# Edits to an antibody Fv against a Pseudomonas Imm50 family immunity protein

The target is an Imm50 family immunity protein from Pseudomonas.

Target sequence: MSVVRFMNPQALTAMYDEIPSFVGAEVLEVVFKQDGPSIFVRFMTKEKPLKKPSRWPSVYDVVHVQISFGAVEVLSFSKWGRGNIVLETSGFLLDGREGLRLNFENQCRLEFSYDWARVESINYGLIGEP

Starting Fv, with heavy and light chains each numbered sequentially: VH: QVQLVQSGAEVKKPGSSVKVSCKASGYSFNKDAMHWVRQAPGQGLEWMGEILPNIDFTDYNQRFKGRVTITADESTSTAYMELSSLRSEDTAVYYCARQINRPYYFDIIWGQGTLVTVSS VL: DIVMTQTPLSLSVTPGQPASISCRSSQSLYRKNVETSLHWYLQKPGQSPQLLIYEVSKRFSGVPDRFSGSGSGTDFTLKISRVEAEDVGVYYCMQGTYPPYTFGQGTKLEIK

In silico complex, binder last:
Amino acid sequence: MSVVRFMNPQALTAMYDEIPSFVGAEVLEVVFKQDGPSIFVRFMTKEKPLKKPSRWPSVYDVVHVQISFGAVEVLSFSKWGRGNIVLETSGFLLDGREGLRLNFENQCRLEFSYDWARVESINYGLIGEP
Amino acid sequence: QVQLVQSGAEVKKPGSSVKVSCKASGYSFNKDAMHWVRQAPGQGLEWMGEILPNIDFTDYNQRFKGRVTITADESTSTAYMELSSLRSEDTAVYYCARQINRPYYFDIIWGQGTLVTVSS
Amino acid sequence: DIVMTQTPLSLSVTPGQPASISCRSSQSLYRKNVETSLHWYLQKPGQSPQLLIYEVSKRFSGVPDRFSGSGSGTDFTLKISRVEAEDVGVYYCMQGTYPPYTFGQGTKLEIK
């Protein structure tokens, strides 16, 4: 996601040093909210941080990152299914607004323009647990 | 809109610890970074560390060699900074500072400061 | 650690005259796709620091337009086009791009 300019980039750079690409991550949910309008995306990545929070266990499987985008206009959303693994993240400009395109291995595509992006949460996870 | 109210001045003996509180008003306490900064008498500002409550992450200035512990209590909207093994050179005003990042709004709001005097 | 060096450390200015404060970092504060967290604060006598300029050049709400910030990489400047009596205090630059975050030494501004 290095193509996205976050309003709170420290939430990622404090742990990862650089903003992760999230290529190979799985998107577990996408939530569209009328308020904003906004989109919330939850990524599950195997990319482990350089500095983990002290309360995290020394052994864990994945990291869950929730990102929100505000003042969005959805341009396309198709073929959402099982195993939405990020193949490519692309930034673009449309009428002076920033846009994000997510292409997935299962041919899912999510494309929208936005005014701002925010890191909402970062948590560890264990594969096979809720 | 947002205010930070710190605990009162303290006088401490060398070798003891001090814990300064910083109570934030506002409903978004866990979404904003909290920093701790100190200022010795007649001196400049020194960053001590930060907490990012939404990800339970802390980072410290290594100059304090593990003597600083920063915590937060979301239920009371209060951040804490504890400095242990106090020395006379730790005499300073200790500030909390809240970094606010919102759509189209950035601010850094400082508490009123807490004087900690370490007397031998 | 990134050392922030302010010059001058002291300024004495006739009201209505311009003032300029330099802040230099020991390493570049550039970070790809991250706003440069170079901030300017004013600490008036007996008060907590207050934000003037954030992210190099952005004026905080309510700060007069006679204050401006500029710079990139390692060299940053705060300018006051016309100094007023209320501008007295100590000015600090601060970098929040690379931990540990660091402040300049401060520049004391006085009125002649």

All structures and outcomes here are computed predictions, and none rests on a laboratory measurement.

(1) After heavy D56->R and light R31->G, predicted binding is greatly reduced relative to the starting design, the initial reference. In the reference, heavy D56 in CDR-H2 forms a salt bridge with target R55, while light R31 in CDR-L1 lies against target T13 and pairs with target D17. The candidate cannot be placed reliably on the target. Repulsion between heavy R56 and target R55 is a plausible cause, but the two edits are not separated.

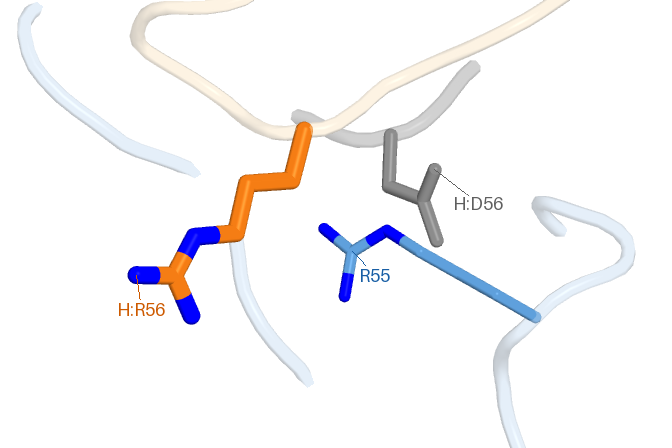
Heavy D56->R beside target R55, with the old side chain gray, the new one orange and the target blue. These views use one predicted model apiece and draw its polar contacts as dashes; a bond that most other predictions lack is treated as absent in the text.

(2) With heavy D56->F and light E35->R, the Fv is expected to bind far less tightly. Both edits remove an acid paired with a target arginine: R55 for heavy D56, and R5 for light E35 in CDR-L1. No dependable binding geometry emerges, so repulsion between light R35 and target R5 remains an inference.

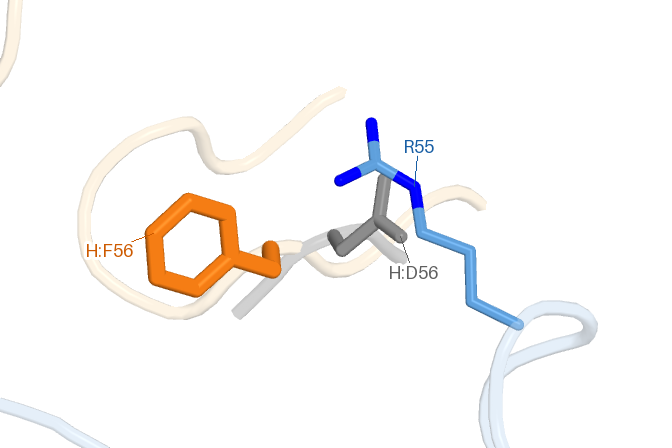
Heavy D56->F beside target R55.

(3) Heavy N101->E, in CDR-H3, is predicted to enhance affinity over the reference and is carried forward. The asparagine hydrogen-bonds to the backbone of target M7, whereas the glutamate rests against target N8. Both make a backbone hydrogen bond with target R118, whose positive charge may favor the acid. Elsewhere, light Y101 gains contact with target Q10, and heavy K31 loses its bond to target R118.

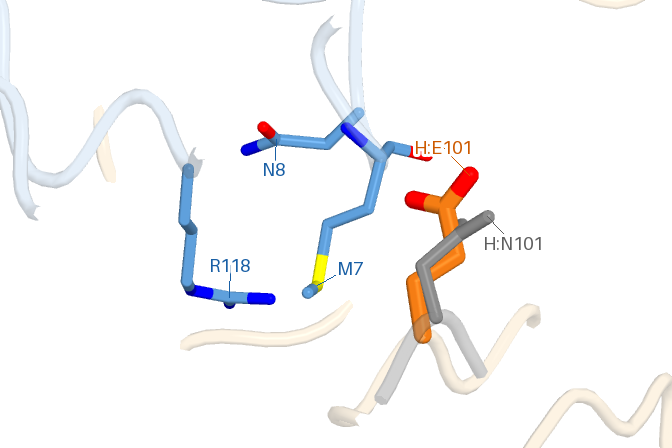
Heavy N101->E with target M7, N8 and R118.

(4) For heavy P53->I with light E35->D, the prediction is better binding, and both edits enter the reference. Neither residue at heavy 53 contacts the target consistently, and the shorter light D35 keeps the packing and salt bridge with target R5. Heavy K31 regains its bond to target R118, heavy N54 shifts its hydrogen bond from the backbone of target V119 to that of E120, and heavy F57 reaches target K52. Replacing proline may let CDR-H2 settle differently, although neither edit can be credited alone.

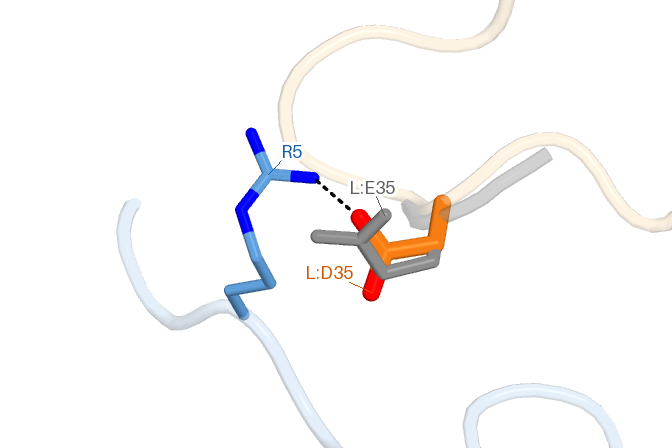
Light E35->D beside target R5.

(5) Heavy L52->Y pushes modelled binding sharply downward. The CDR-H2 leucine sits against target Q10, and the tyrosine touches both Q10 and A11. Light S37 gains a hydrogen bond to target Q10, but heavy F57 loses target K52. These contacts do not readily explain so large a loss; the bulkier ring may displace the surrounding loop.

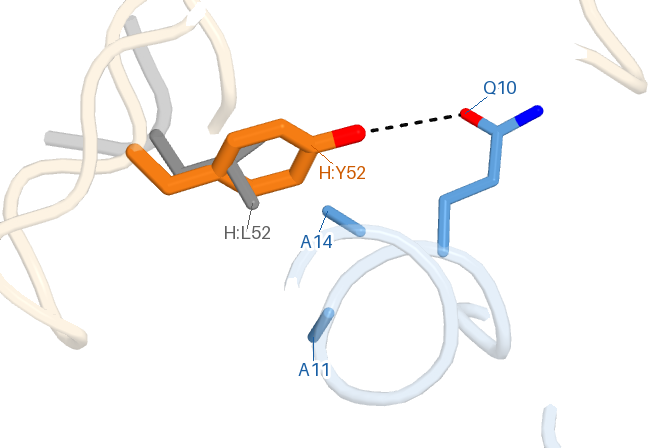
Heavy L52->Y with target Q10, A11 and A14.

(6) Predicted binding after heavy D56->A is essentially unchanged, and the reference keeps its aspartate. Alanine still touches target R55 but cannot form the salt bridge, which therefore appears dispensable. The losses in candidates 1 and 2 more likely reflect the large side chains introduced here, the accompanying light-chain edits, or both.

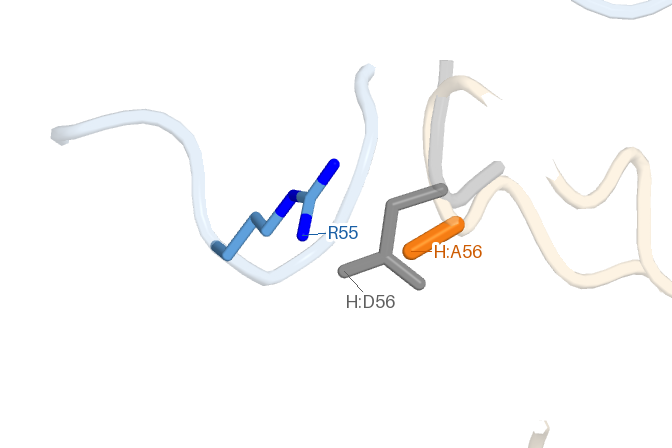
Heavy D56->A beside target R55.

(7) With light F60->A, the Fv is expected to bind about as tightly, and the edit is not retained. This CDR-L2 position has no persistent target contact with either side chain, consistent with the ring contributing little to the interface.

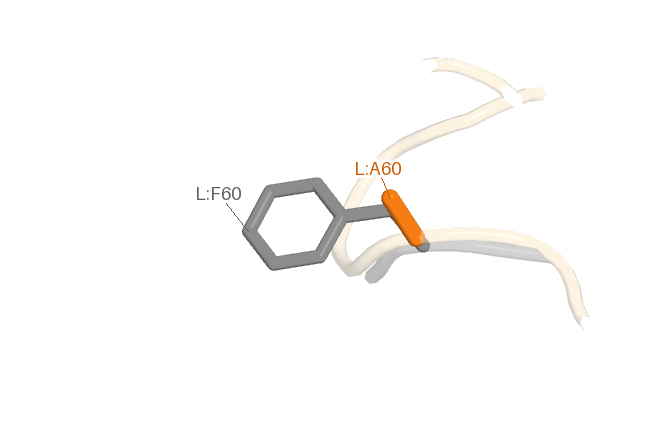
Light F60->A, with no target residue near enough to draw.

(8) Heavy N54->Y with light D35->Q is predicted to enhance affinity, and this candidate becomes the reference. In CDR-H2, heavy 54 exchanges a hydrogen bond to the backbone of target E120 for one to target N8, and now packs against target A11. Light 35 gives up its salt bridge with target R5, instead bonding to the backbone of target F6 and lying against target P9. Both positions thus gain contact with nonpolar residues, and either could account for the improvement.

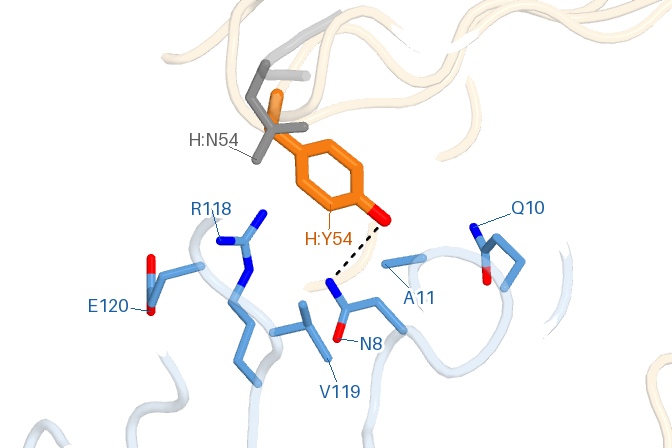
Heavy N54->Y among target residues including N8, A11 and E120.

(9) For heavy L52->P with light N33->T, the prediction is much worse binding. Proline loses the leucine's contact with target Q10. In CDR-L1, threonine touches target S2 but lacks the asparagine's hydrogen bond to its backbone. Heavy F57 loses target K52, and light Q35 shifts its packing from target P9 to R5. Heavy F57 loses the same contact in candidate 5, suggesting that heavy L52 helps shape CDR-H2, though the light edit may also contribute.

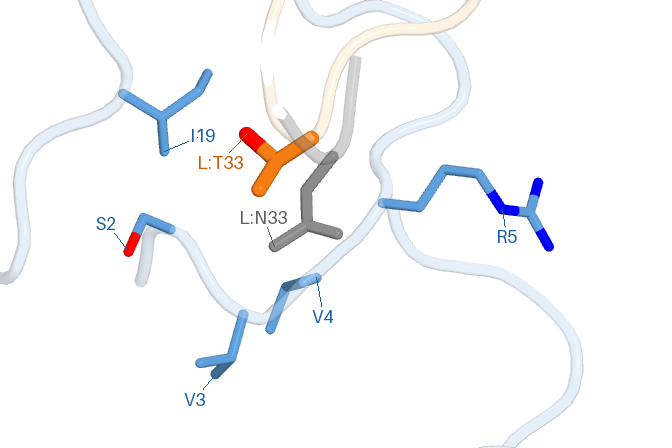
Light N33->T with target S2, V3, V4, R5 and I19.

(10) Heavy Y54->F leaves modelled binding about where it stands, and tyrosine remains in the reference. Without the hydroxyl, the hydrogen bond to target N8 disappears, but the ring still meets target A11 and also contacts target E120. Ring packing therefore seems sufficient at this position.

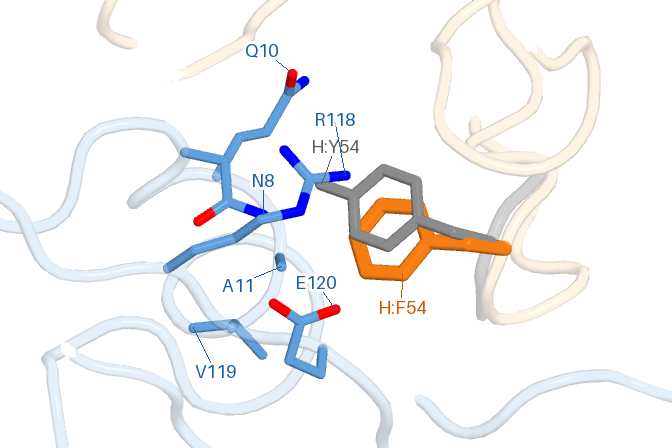
Heavy Y54->F among target residues including N8, A11 and E120.

(11) After heavy I55->L and light R31->S, predicted binding is about the same, and neither edit is kept. In CDR-H2, leucine covers target A11, S121 and I122 as isoleucine does, as befits a similar hydrophobic side chain. Serine loses the arginine's contact with target T13 and its hydrogen bond to the backbone of target D17. Unless the edits offset each other, those light-chain contacts add little.

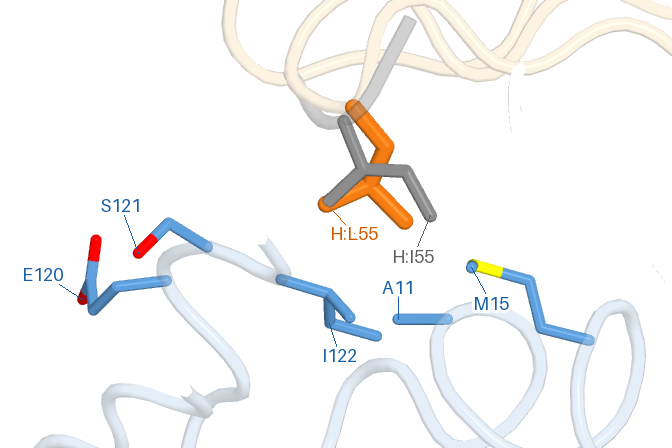
Heavy I55->L with target A11, M15, E120, S121 and I122.

(12) With heavy Y54->E and heavy Y104->S, the Fv is expected to bind much more weakly. Heavy E54 loses target N8 and A11 and only grazes target E120, a like charge. In CDR-H3, heavy Y104 hydrogen-bonds to target D115 and packs against D115 and W116, whereas serine holds neither. Light Q35 also loses target F6 and P9. New contacts, including a salt bridge from heavy K31 to target E120, evidently do not compensate.

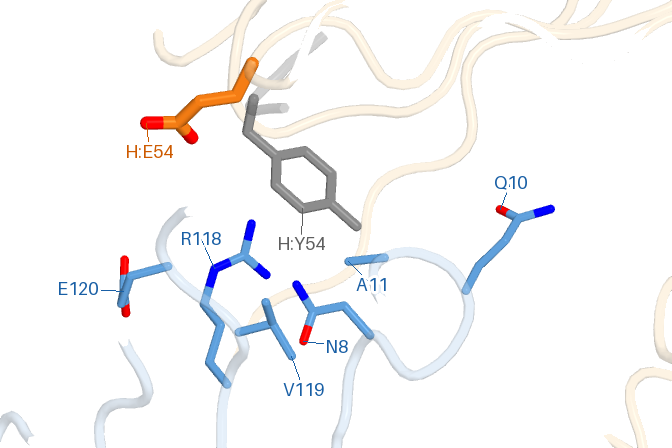
Heavy Y54->E among target residues including N8, A11 and E120.

(13) Heavy D59->G with light Q35->D is predicted to roughly preserve affinity, and the reference stands. Glycine removes the CDR-H2 salt bridge to target K51. Light D35 leaves target F6 and P9 and restores the salt bridge to target R5. The two arrangements at light 35 may be comparable, which would point to heavy Y54 as the source of the gain in candidate 8, but compensation between the present edits is not excluded.

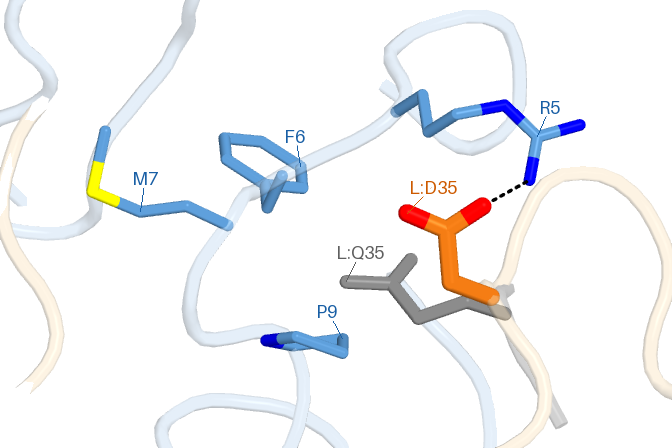
Light Q35->D with target R5, F6, M7 and P9.

(14) For light R31->K with light V34->E, the prediction is weaker binding. Lysine only brushes target T13 and D17, where arginine makes a packing contact and a hydrogen bond. Glutamate still lies against target P9, as valine does, but neighboring light Q35 loses target F6 and P9. Because serine is tolerated at light 31 in candidate 11, the likelier cause is the charge placed against the nonpolar target proline.

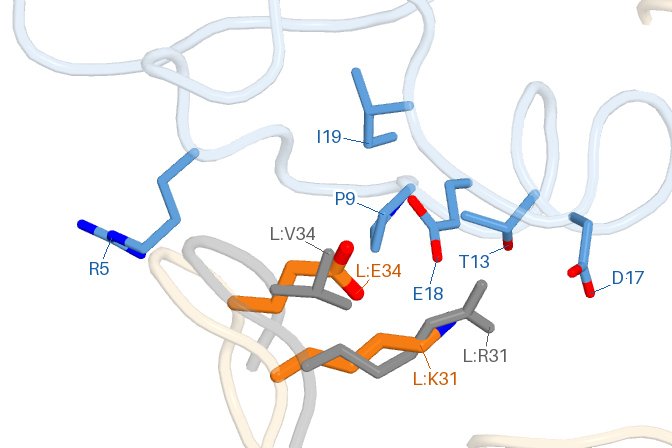
Light V34->E and R31->K among target residues including P9, T13 and D17.

(15) Heavy Y54->S with heavy Y104->M drives modelled binding steeply downward. Neither new residue keeps a stable hold on the target, so the tyrosines' contacts with target N8, A11, D115 and W116 are lost. Light N33 gains packing against target S2, while light Q35 loses target P9. Methionine is hydrophobic but apparently cannot reproduce the fit of a flat ring. As in candidate 12, the cost cannot be divided between the two positions.

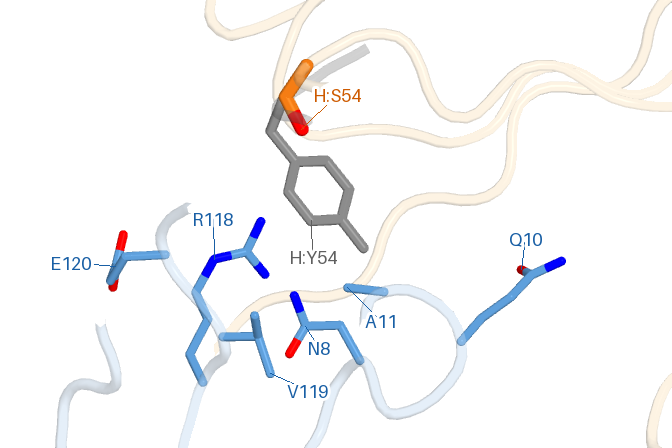
Heavy Y54->S among target residues including N8, A11 and E120.

The best design overall is candidate 8, which is predicted to bind far better than the starting Fv and has a confidently modelled interface. It carries heavy P53->I, heavy N54->Y, heavy N101->E and light E35->Q, the last by way of aspartate.

Final sequence: VH: QVQLVQSGAEVKKPGSSVKVSCKASGYSFNKDAMHWVRQAPGQGLEWMGEILIYIDFTDYNQRFKGRVTITADESTSTAYMELSSLRSEDTAVYYCARQIERPYYFDIIWGQGTLVTVSS VL: DIVMTQTPLSLSVTPGQPASISCRSSQSLYRKNVQTSLHWYLQKPGQSPQLLIYEVSKRFSGVPDRFSGSGSGTDFTLKISRVEAEDVGVYYCMQGTYPPYTFGQGTKLEIK

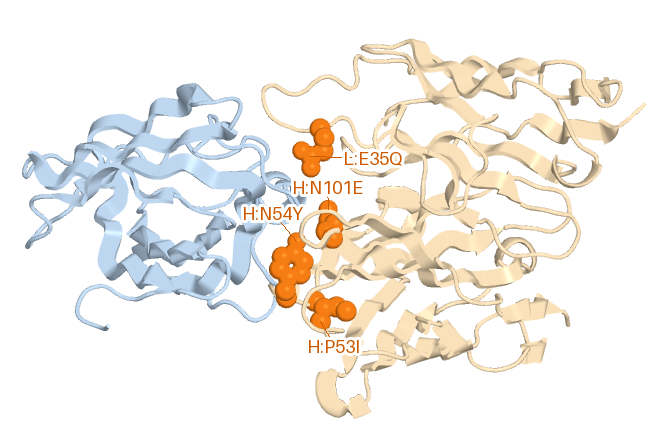
The final complex, with the target pale blue, the Fv pale orange and side chains that differ from the start as orange spheres.

Against this target, the predictions favor aromatic and aliphatic packing from the heavy chain. Heavy 54 suits tyrosine or phenylalanine against target A11, and heavy 104 suits tyrosine against target D115 and W116, although it is never edited alone. Leucine is preferred at heavy 52 beside target Q10, and glutamate over asparagine at heavy 101 near target N8 and R118. Heavy 55 accepts isoleucine or leucine, and isoleucine at heavy 53 may help indirectly. Heavy F57 and P103 supply further packing, around target M15 and W116 respectively, but are untested.

On the light chain, the predictions favor keeping valine at 34 against target P9 and asparagine at 33 beside target S2, with glutamine or aspartate at 35, all on the evidence of paired edits. The contacts of light R31 and the salt bridges of heavy D56 and D59 each appear dispensable. The changes to avoid are tyrosine or proline at heavy 52 and the joint loss of the rings at heavy 54 and 104. Less certainly, the predictions also disfavor an acid at light 34, a bulky residue at heavy 56, and arginine facing target R5 or R55.